The starting design was a 90-residue helical minibinder against a thioredoxin-dependent peroxiredoxin from Tsukamurella.

Target sequence: MRIGQQAPDFALPDRTGTVRTLSELRGDGRAAVFFYLTAGLPVCVAEVGRFRDAGEEFDRRGTARIGISMDPLVRTQAFADVMEPGFPLLTDADGAVAARYDVKRGKFAVAPVRRQTFLIDTDGTVLHIVVGELRAVAHVEETLAFLRTLSG

Starting binder sequence: SAKDEAEFQEVFQNFKDISQYAIFMKKLPYGNEDAVKELEKLTKEDLKEIKKFKKEHPDNFQEVLDFMEKKLKEVLELAAQKGEEIEAAQ

The two are predicted to dock like this:
Amino acid sequence: MRIGQQAPDFALPDRTGTVRTLSELRGDGRAAVFFYLTAGLPVCVAEVGRFRDAGEEFDRRGTARIGISMDPLVRTQAFADVMEPGFPLLTDADGAVAARYDVKRGKFAVAPVRRQTFLIDTDGTVLHIVVGELRAVAHVEETLAFLRTLSG
Amino acid sequence: SAKDEAEFQEVFQNFKDISQYAIFMKKLPYGNEDAVKELEKLTKEDLKEIKKFKKEHPDNFQEVLDFMEKKLKEVLELAAQKGEEIEAAQ
Repeated sequence: MRIGQQAPDFALPDRTGTVRTLSELRGDGRAAVFFYLTAGLPVCVAEVGRFRDAGEEFDRRGTARIGISMDPLVRTQAFADVMEPGFPLLTDADGAVAARYDVKRGKFAVAPVRRQTFLIDTDGTVLHIVVGELRAVAHVEETLAFLRTLSG
Repeated sequence: SAKDEAEFQEVFQNFKDISQYAIFMKKLPYGNEDAVKELEKLTKEDLKEIKKFKKEHPDNFQEVLDFMEKKLKEVLELAAQKGEEIEAAQ
């Protein structure tokens, strides 16, 4: 996945089982699509919490927040119920969306997805990519820092 | 700095959490205690090396973060390799 490519669309269930798409969630604006390992890891809790807490700024900048994992739906439901993120957490149980974003690890990988955040521009293309397994909160901060450069 | 030290402690804990997740998730299907003990030993050695690297690079926090990401990648790759070897042996 590289900057300037069309971001792959997807159709994935949120915590209610309702199918959500990138097209519908992004609308005419931007989206920050982030992949995380699994519900319950403290690093994942911190990442989702920081995306939640930054909601006003993401909203002001017309940027939808979308979290994706390979967790089964029931685990995503429980995580969303506890976190109350204010944005959808989606289940990619078979990893097909993770594979399209080039973040799916191999069959024997313990961490089924790479932690990456894709900032998707108003034309549906990937504008910025944040990488790193350990600095999950930095994914939010770097995405916002990049968004701030666009409104100049 | 105090901010850098706080972030180091958070990232270091995240390294420990993800490494332990990797080790235990690969143990469950196979019950291979020797592979688990080896990965746990190497992870403890990695923690020591990370602390040593931090001490040796007091003026470049980004290098310390990059070092930890590299070490985590190695842990995850090794855990995947051990799982593959165990499955192939069955």

The binder's first and fourth helices lay against a surface made mostly of loops. The first covered the target's P42, V43, V110 and L134, while the fourth ran from its G132–R135 segment to K107 and F108. All structures and binding outcomes described here were computed, and none was measured. Each round mutated the incumbent, the best design up to that point.

## Round 1

Once K26I, L65I and E84D were made, the predicted interaction was severely undermined. No reliable pose remained. The binder's K26 had hydrogen-bonded to the backbone of target F108, which an isoleucine side chain cannot do, but L65 and E84 had also packed against target R135 and F108, respectively, so the cause was unresolved.

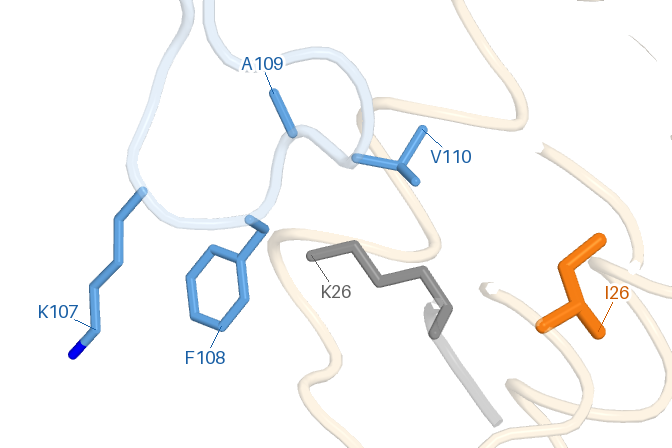
K26I overlaid on the earlier pose near target K107–V110, with the old side chain gray, the new one orange and target residues blue. Dashes in these pictures mark polar contacts in a single prediction; some don't hold up in repeat predictions, and the text doesn't count them.

## Round 2

With E69L, L72V and G83D, predicted binding went down sharply. The model could not place the binder with confidence. Binder E69 had hydrogen-bonded to the backbone of target E133 and L134, and L72 had packed against both, whereas G83 only grazed target F108. Removing the carboxylate and shrinking its neighbor may both have mattered.

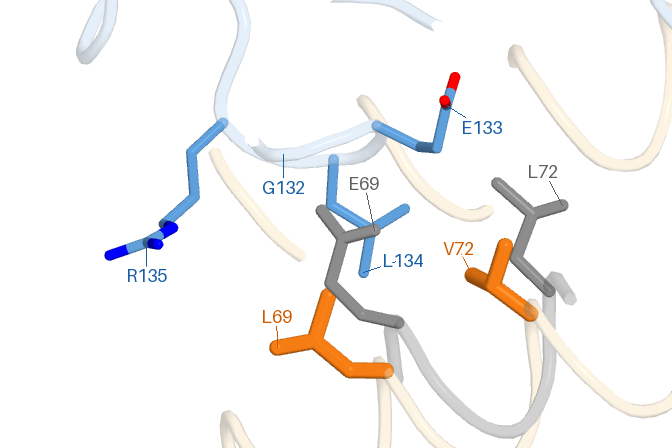
E69L and L72V beside target G132–R135.

## Round 3

Modeling suggested that, upon N14K, I18M and L72N, the binder lost much of its affinity. Its placement became uncertain. Binder N14 and I18 had covered target V43, with N14 also bonding to the backbone of target L134. A new charge, a more flexible chain and a polar amide plausibly all suited this largely hydrophobic patch poorly.

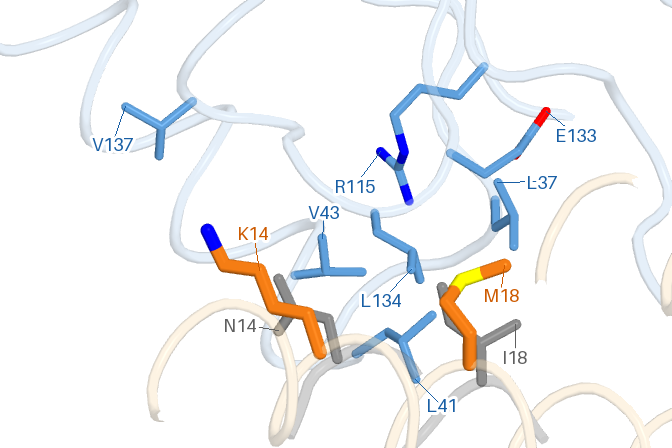
I18M and N14K near target L41, V43 and L134.

## Round 4

Introduced alone, L72I was a large improvement for predicted binding, and the variant became the incumbent. Isoleucine packed against target E133 and L134 just as leucine had, while binder L76 newly reached E133. Branching closer to the backbone may have tightened the fit, although the contacts hardly explained so large a gain.

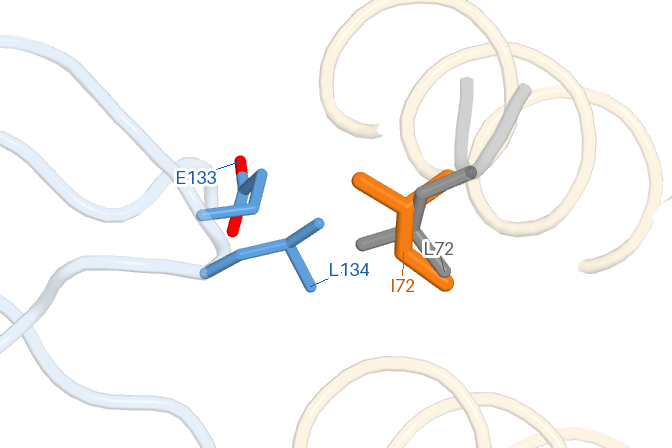
L72I against target E133 and L134.

## Round 5

Variant E69V showed a large loss in computed affinity. No dependable pose emerged. Valine is short and cannot accept the hydrogen bonds that glutamate took from the backbone of target E133 and L134, suggesting that binder E69 anchored the helix.

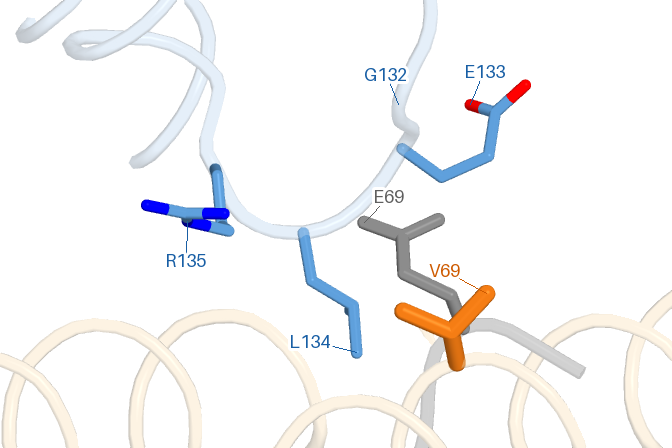
E69V beside target G132–R135.

## Round 6

As a result of F15Y, E69Q and L76A, much predicted affinity was lost. The binding mode was again undefined. Tyrosine added a hydroxyl to a ring that had packed on target L134, glutamine neutralized the presumed anchor, and alanine removed bulk that had met target R105, P112 and E133. Their effects could not be separated.

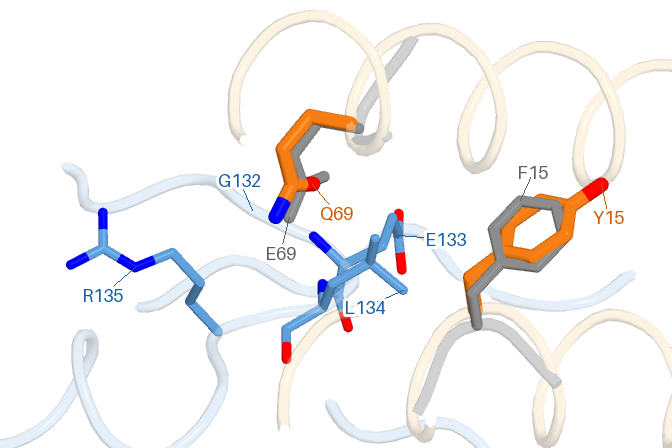
E69Q and F15Y superimposed on the earlier pose near target G132–R135.

## Round 7

Once L76I, I86V and E87A were made, the modeled interaction was weakened. Binder I76 kept target R105 but exchanged P112 and E133 for A111. Position 86 had no lasting contact, A87 still met target F108, and binder A22 gained target V110. The altered fit at 76 seemed the likeliest cause, though it was not isolated.

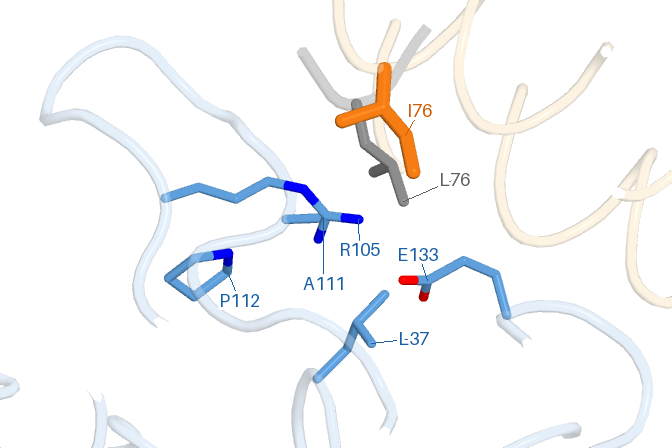
L76I among target R105, A111, P112 and E133.

## Round 8

Predicted binding fell steeply with E7Q, L76Q and E84L. The complex had no trustworthy arrangement. The mutations removed the charge that paired binder E7 with target R135, made a packing residue polar, and eliminated the carboxylate that bonded to the backbone of target K107. Any of these could have contributed.

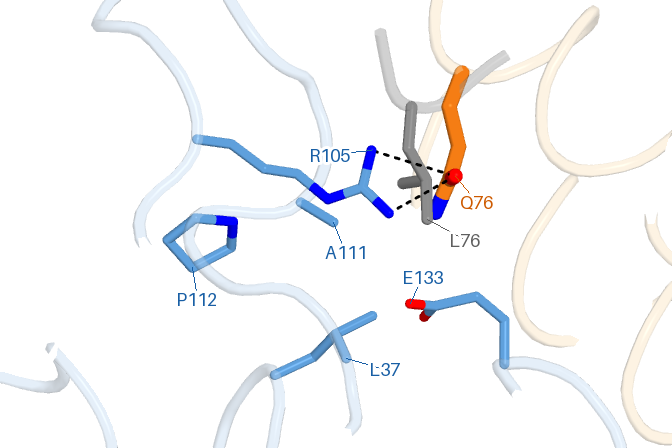
L76Q near target R105, P112 and E133.

## Round 9

Modeling suggested that N14D, E77Y and E84I cost the binder a great deal of affinity. Binder D14 still touched target V43 but lost the backbone bond to L134, presumably because aspartate cannot donate one. Y77 gave up salt bridges to target R105 and R114, and I84 lost the bond to target K107. New contacts from binder V11 and Y21 evidently did not compensate.

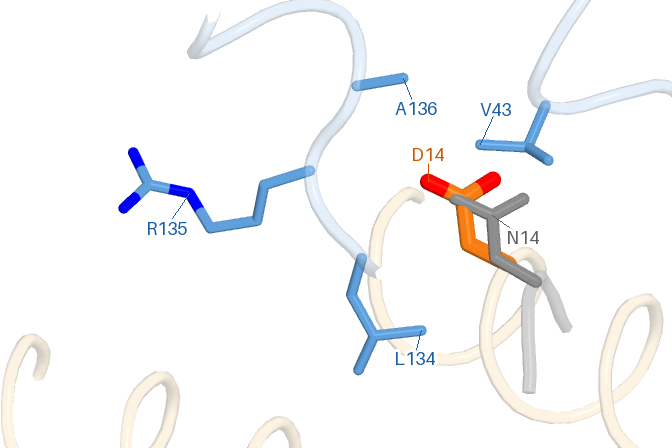
N14D near target V43 and L134.

## Round 10

Together, E7D, L76A and E77R were a major setback for predicted binding. No convincing pose was found. Besides shortening two contacting side chains, the set put a positive charge where binder E77 had paired with target R105 and R114, probably replacing attraction with repulsion.

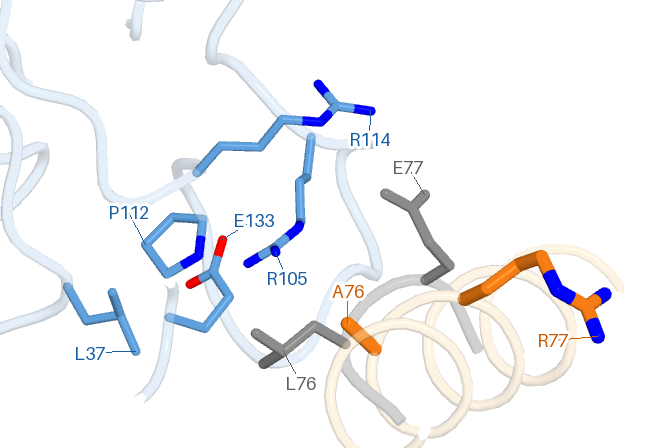
L76A and E77R near target R105, P112, R114 and E133.

## Round 11

The variant with A22I, N32D and K73D showed a gain in computed affinity and became the incumbent. Binder K73 had merely brushed target E133, whereas D73 formed a salt bridge with target R105. The larger I22 reached target P112, D32 made no stable contact, and binder E84 lost its packing on target F108. Either the charge pair or the added packing could have supplied the gain.

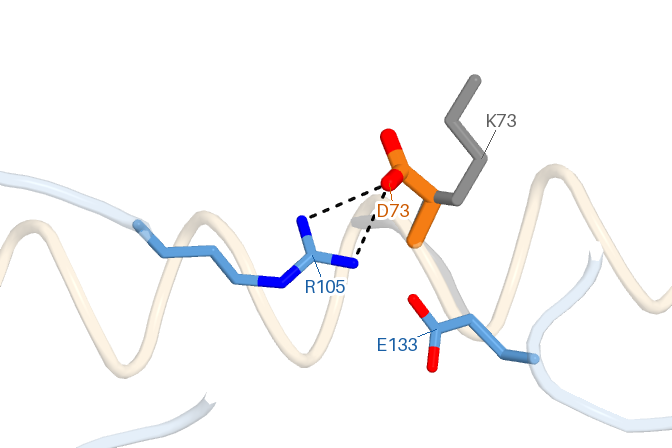
K73D near target R105 and E133.

## Round 12

As a result of I72L, L76A and A80E, predicted affinity was lost. Binder E80 bonded to the backbone of target F108 and A109, but A76 retained only target R105, and binder E77 lost its bridge to that arginine. Although L72 kept the same partners, the reversion may have surrendered the benefit of round 4.

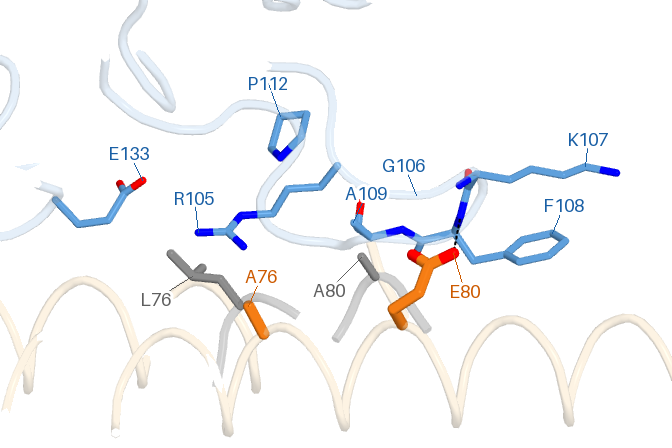
A80E and L76A near target R105–A109, P112 and E133.

## Round 13

Once Q62E was made, the predicted interaction was preserved, and the incumbent stayed. A marginal contact with target R135 became a salt bridge, and binder N14 gained packing on target L134. With other binder acids already near that arginine, another perhaps added little.

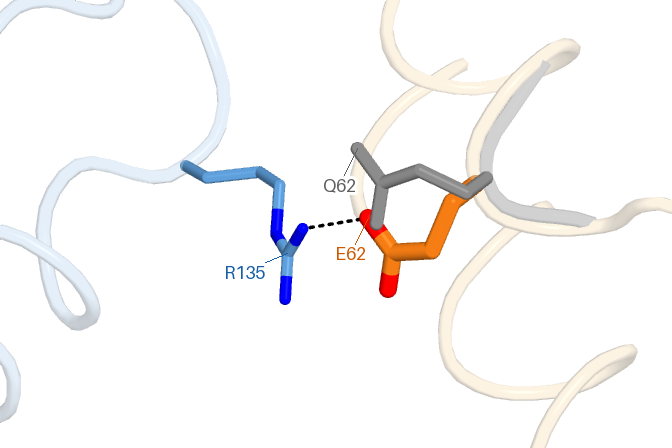
Q62E beside target R135.

## Round 14

With M25R, K27D, P29K and F61V, predicted binding went up, and all four were carried forward. None of the original residues had held a steady contact. Binder R25 now packed on target V110 and bonded to its backbone, as a long hydrogen-bond donor can, while D27 skimmed V110 and the other two stayed clear. Binder N14 and Q62 also gained contacts with target L134 and R135, respectively. R25 was a plausible but unproven source of the gain.

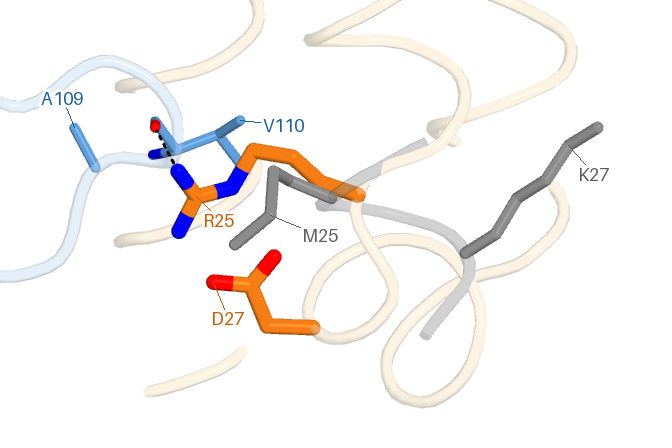
M25R and K27D near target A109 and V110.

## Round 15

Modeling suggested that, upon I72L, L76T and A80E, the binder lost affinity. L72 kept its partners, the smaller T76 lost target E133, and E80 shifted from target R105 to A109. Binder E69 and D73 lost their bridges to target R135 and R105, respectively, which probably outweighed new contacts from binder K29 and E84.

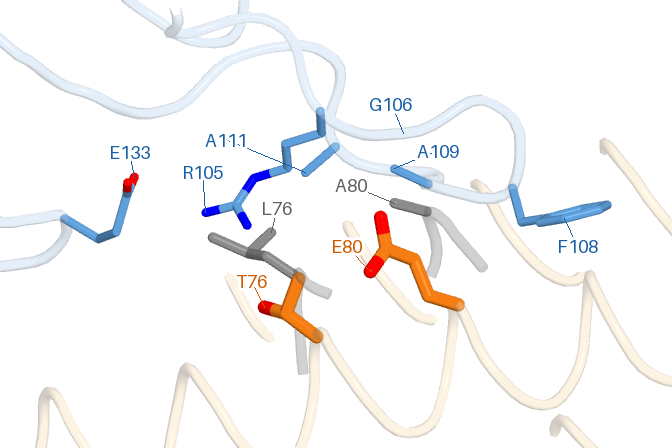
A80E and L76T near target R105, A109 and E133.

## Round 16

Introduced together, D27F, D66R, A80Y and E87I were a severe setback for predicted binding. Binder Y80 packed on target F108 and A109, I87 kept F108, and F27 found no partner. However, R66 abandoned the salt bridge to target R135, and binder Q62 and E69 lost their hydrogen bond and salt bridge to it, suggesting that the charge reversal disrupted this cluster.

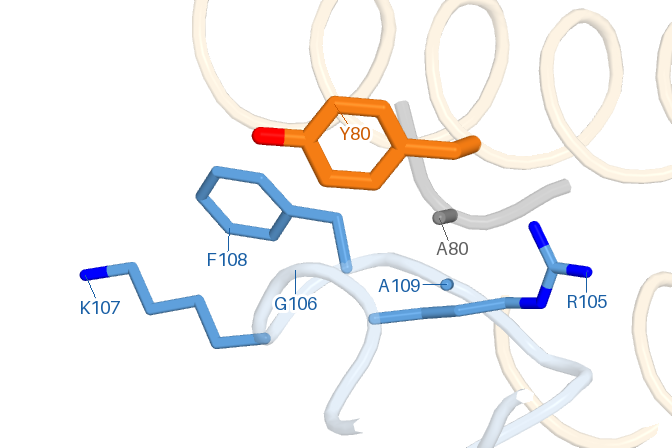
A80Y beside target R105–A109.

## Round 17

Variant E69D showed a loss in computed affinity. Aspartate retained the salt bridge to target R135 and the backbone bond to L134, but lost the packing along G132–L134 and the backbone bonds to E133 and R135. Read alongside round 5, this implied that the site needed both the carboxylate and its reach.

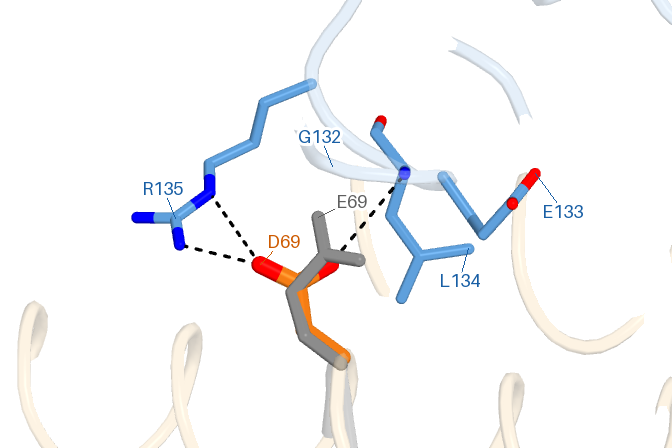
E69D beside target G132–R135.

## Round 18

As a result of E77Q, predicted affinity was neither gained nor lost, and the incumbent was retained. Salt bridges to target R105 and R114 gave way to a hydrogen bond with R105, while binder D73 picked up R114. That handover may explain why the charge was dispensable here.

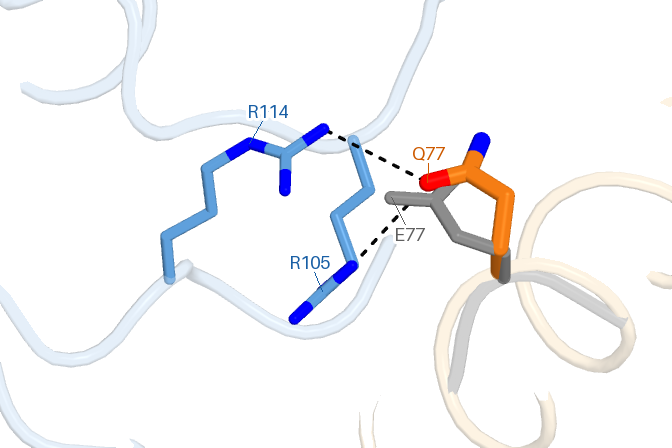
E77Q near target R105 and R114.

## The final design and the target's preferences

The best design came from round 14 and carried A22I, M25R, K27D, P29K, N32D, F61V, L72I and K73D. It had a confidently modeled interface and was predicted to bind far better than the starting design.

Final binder sequence: SAKDEAEFQEVFQNFKDISQYIIFRKDLKYGDEDAVKELEKLTKEDLKEIKKFKKEHPDNVQEVLDFMEKKIDEVLELAAQKGEEIEAAQ

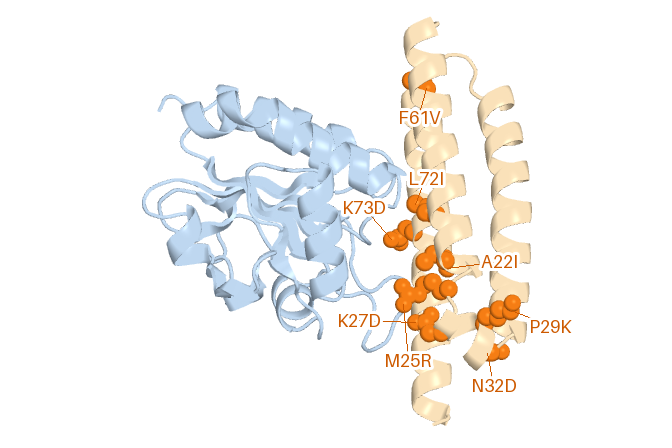
The final complex, with the target pale blue, the binder pale orange and side chains differing from the start as orange spheres.

The predictions most clearly favored glutamate at binder position 69, long enough to engage the backbone of target E133–R135, and isoleucine at 72, against target E133 and L134. With less direct support, they favored leucine at 76, asparagine at 14 to bond to the backbone of target L134, and arginine at 25 beside target V110. Binder V11, F15 and I18 provided hydrophobic cover for target L134 and V43.

The target's arginines appeared to prefer acidic or neutral polar partners: binder Q62 and D66 at R135, and D73 with glutamate or glutamine at 77 facing R105 and R114. An extra salt bridge did not necessarily help. The predictions argued against a shorter or nonpolar residue at 69 and, from combined mutations only, against positive charge at 66 or 77, small or polar residues at 76, and bulkier residues at 80.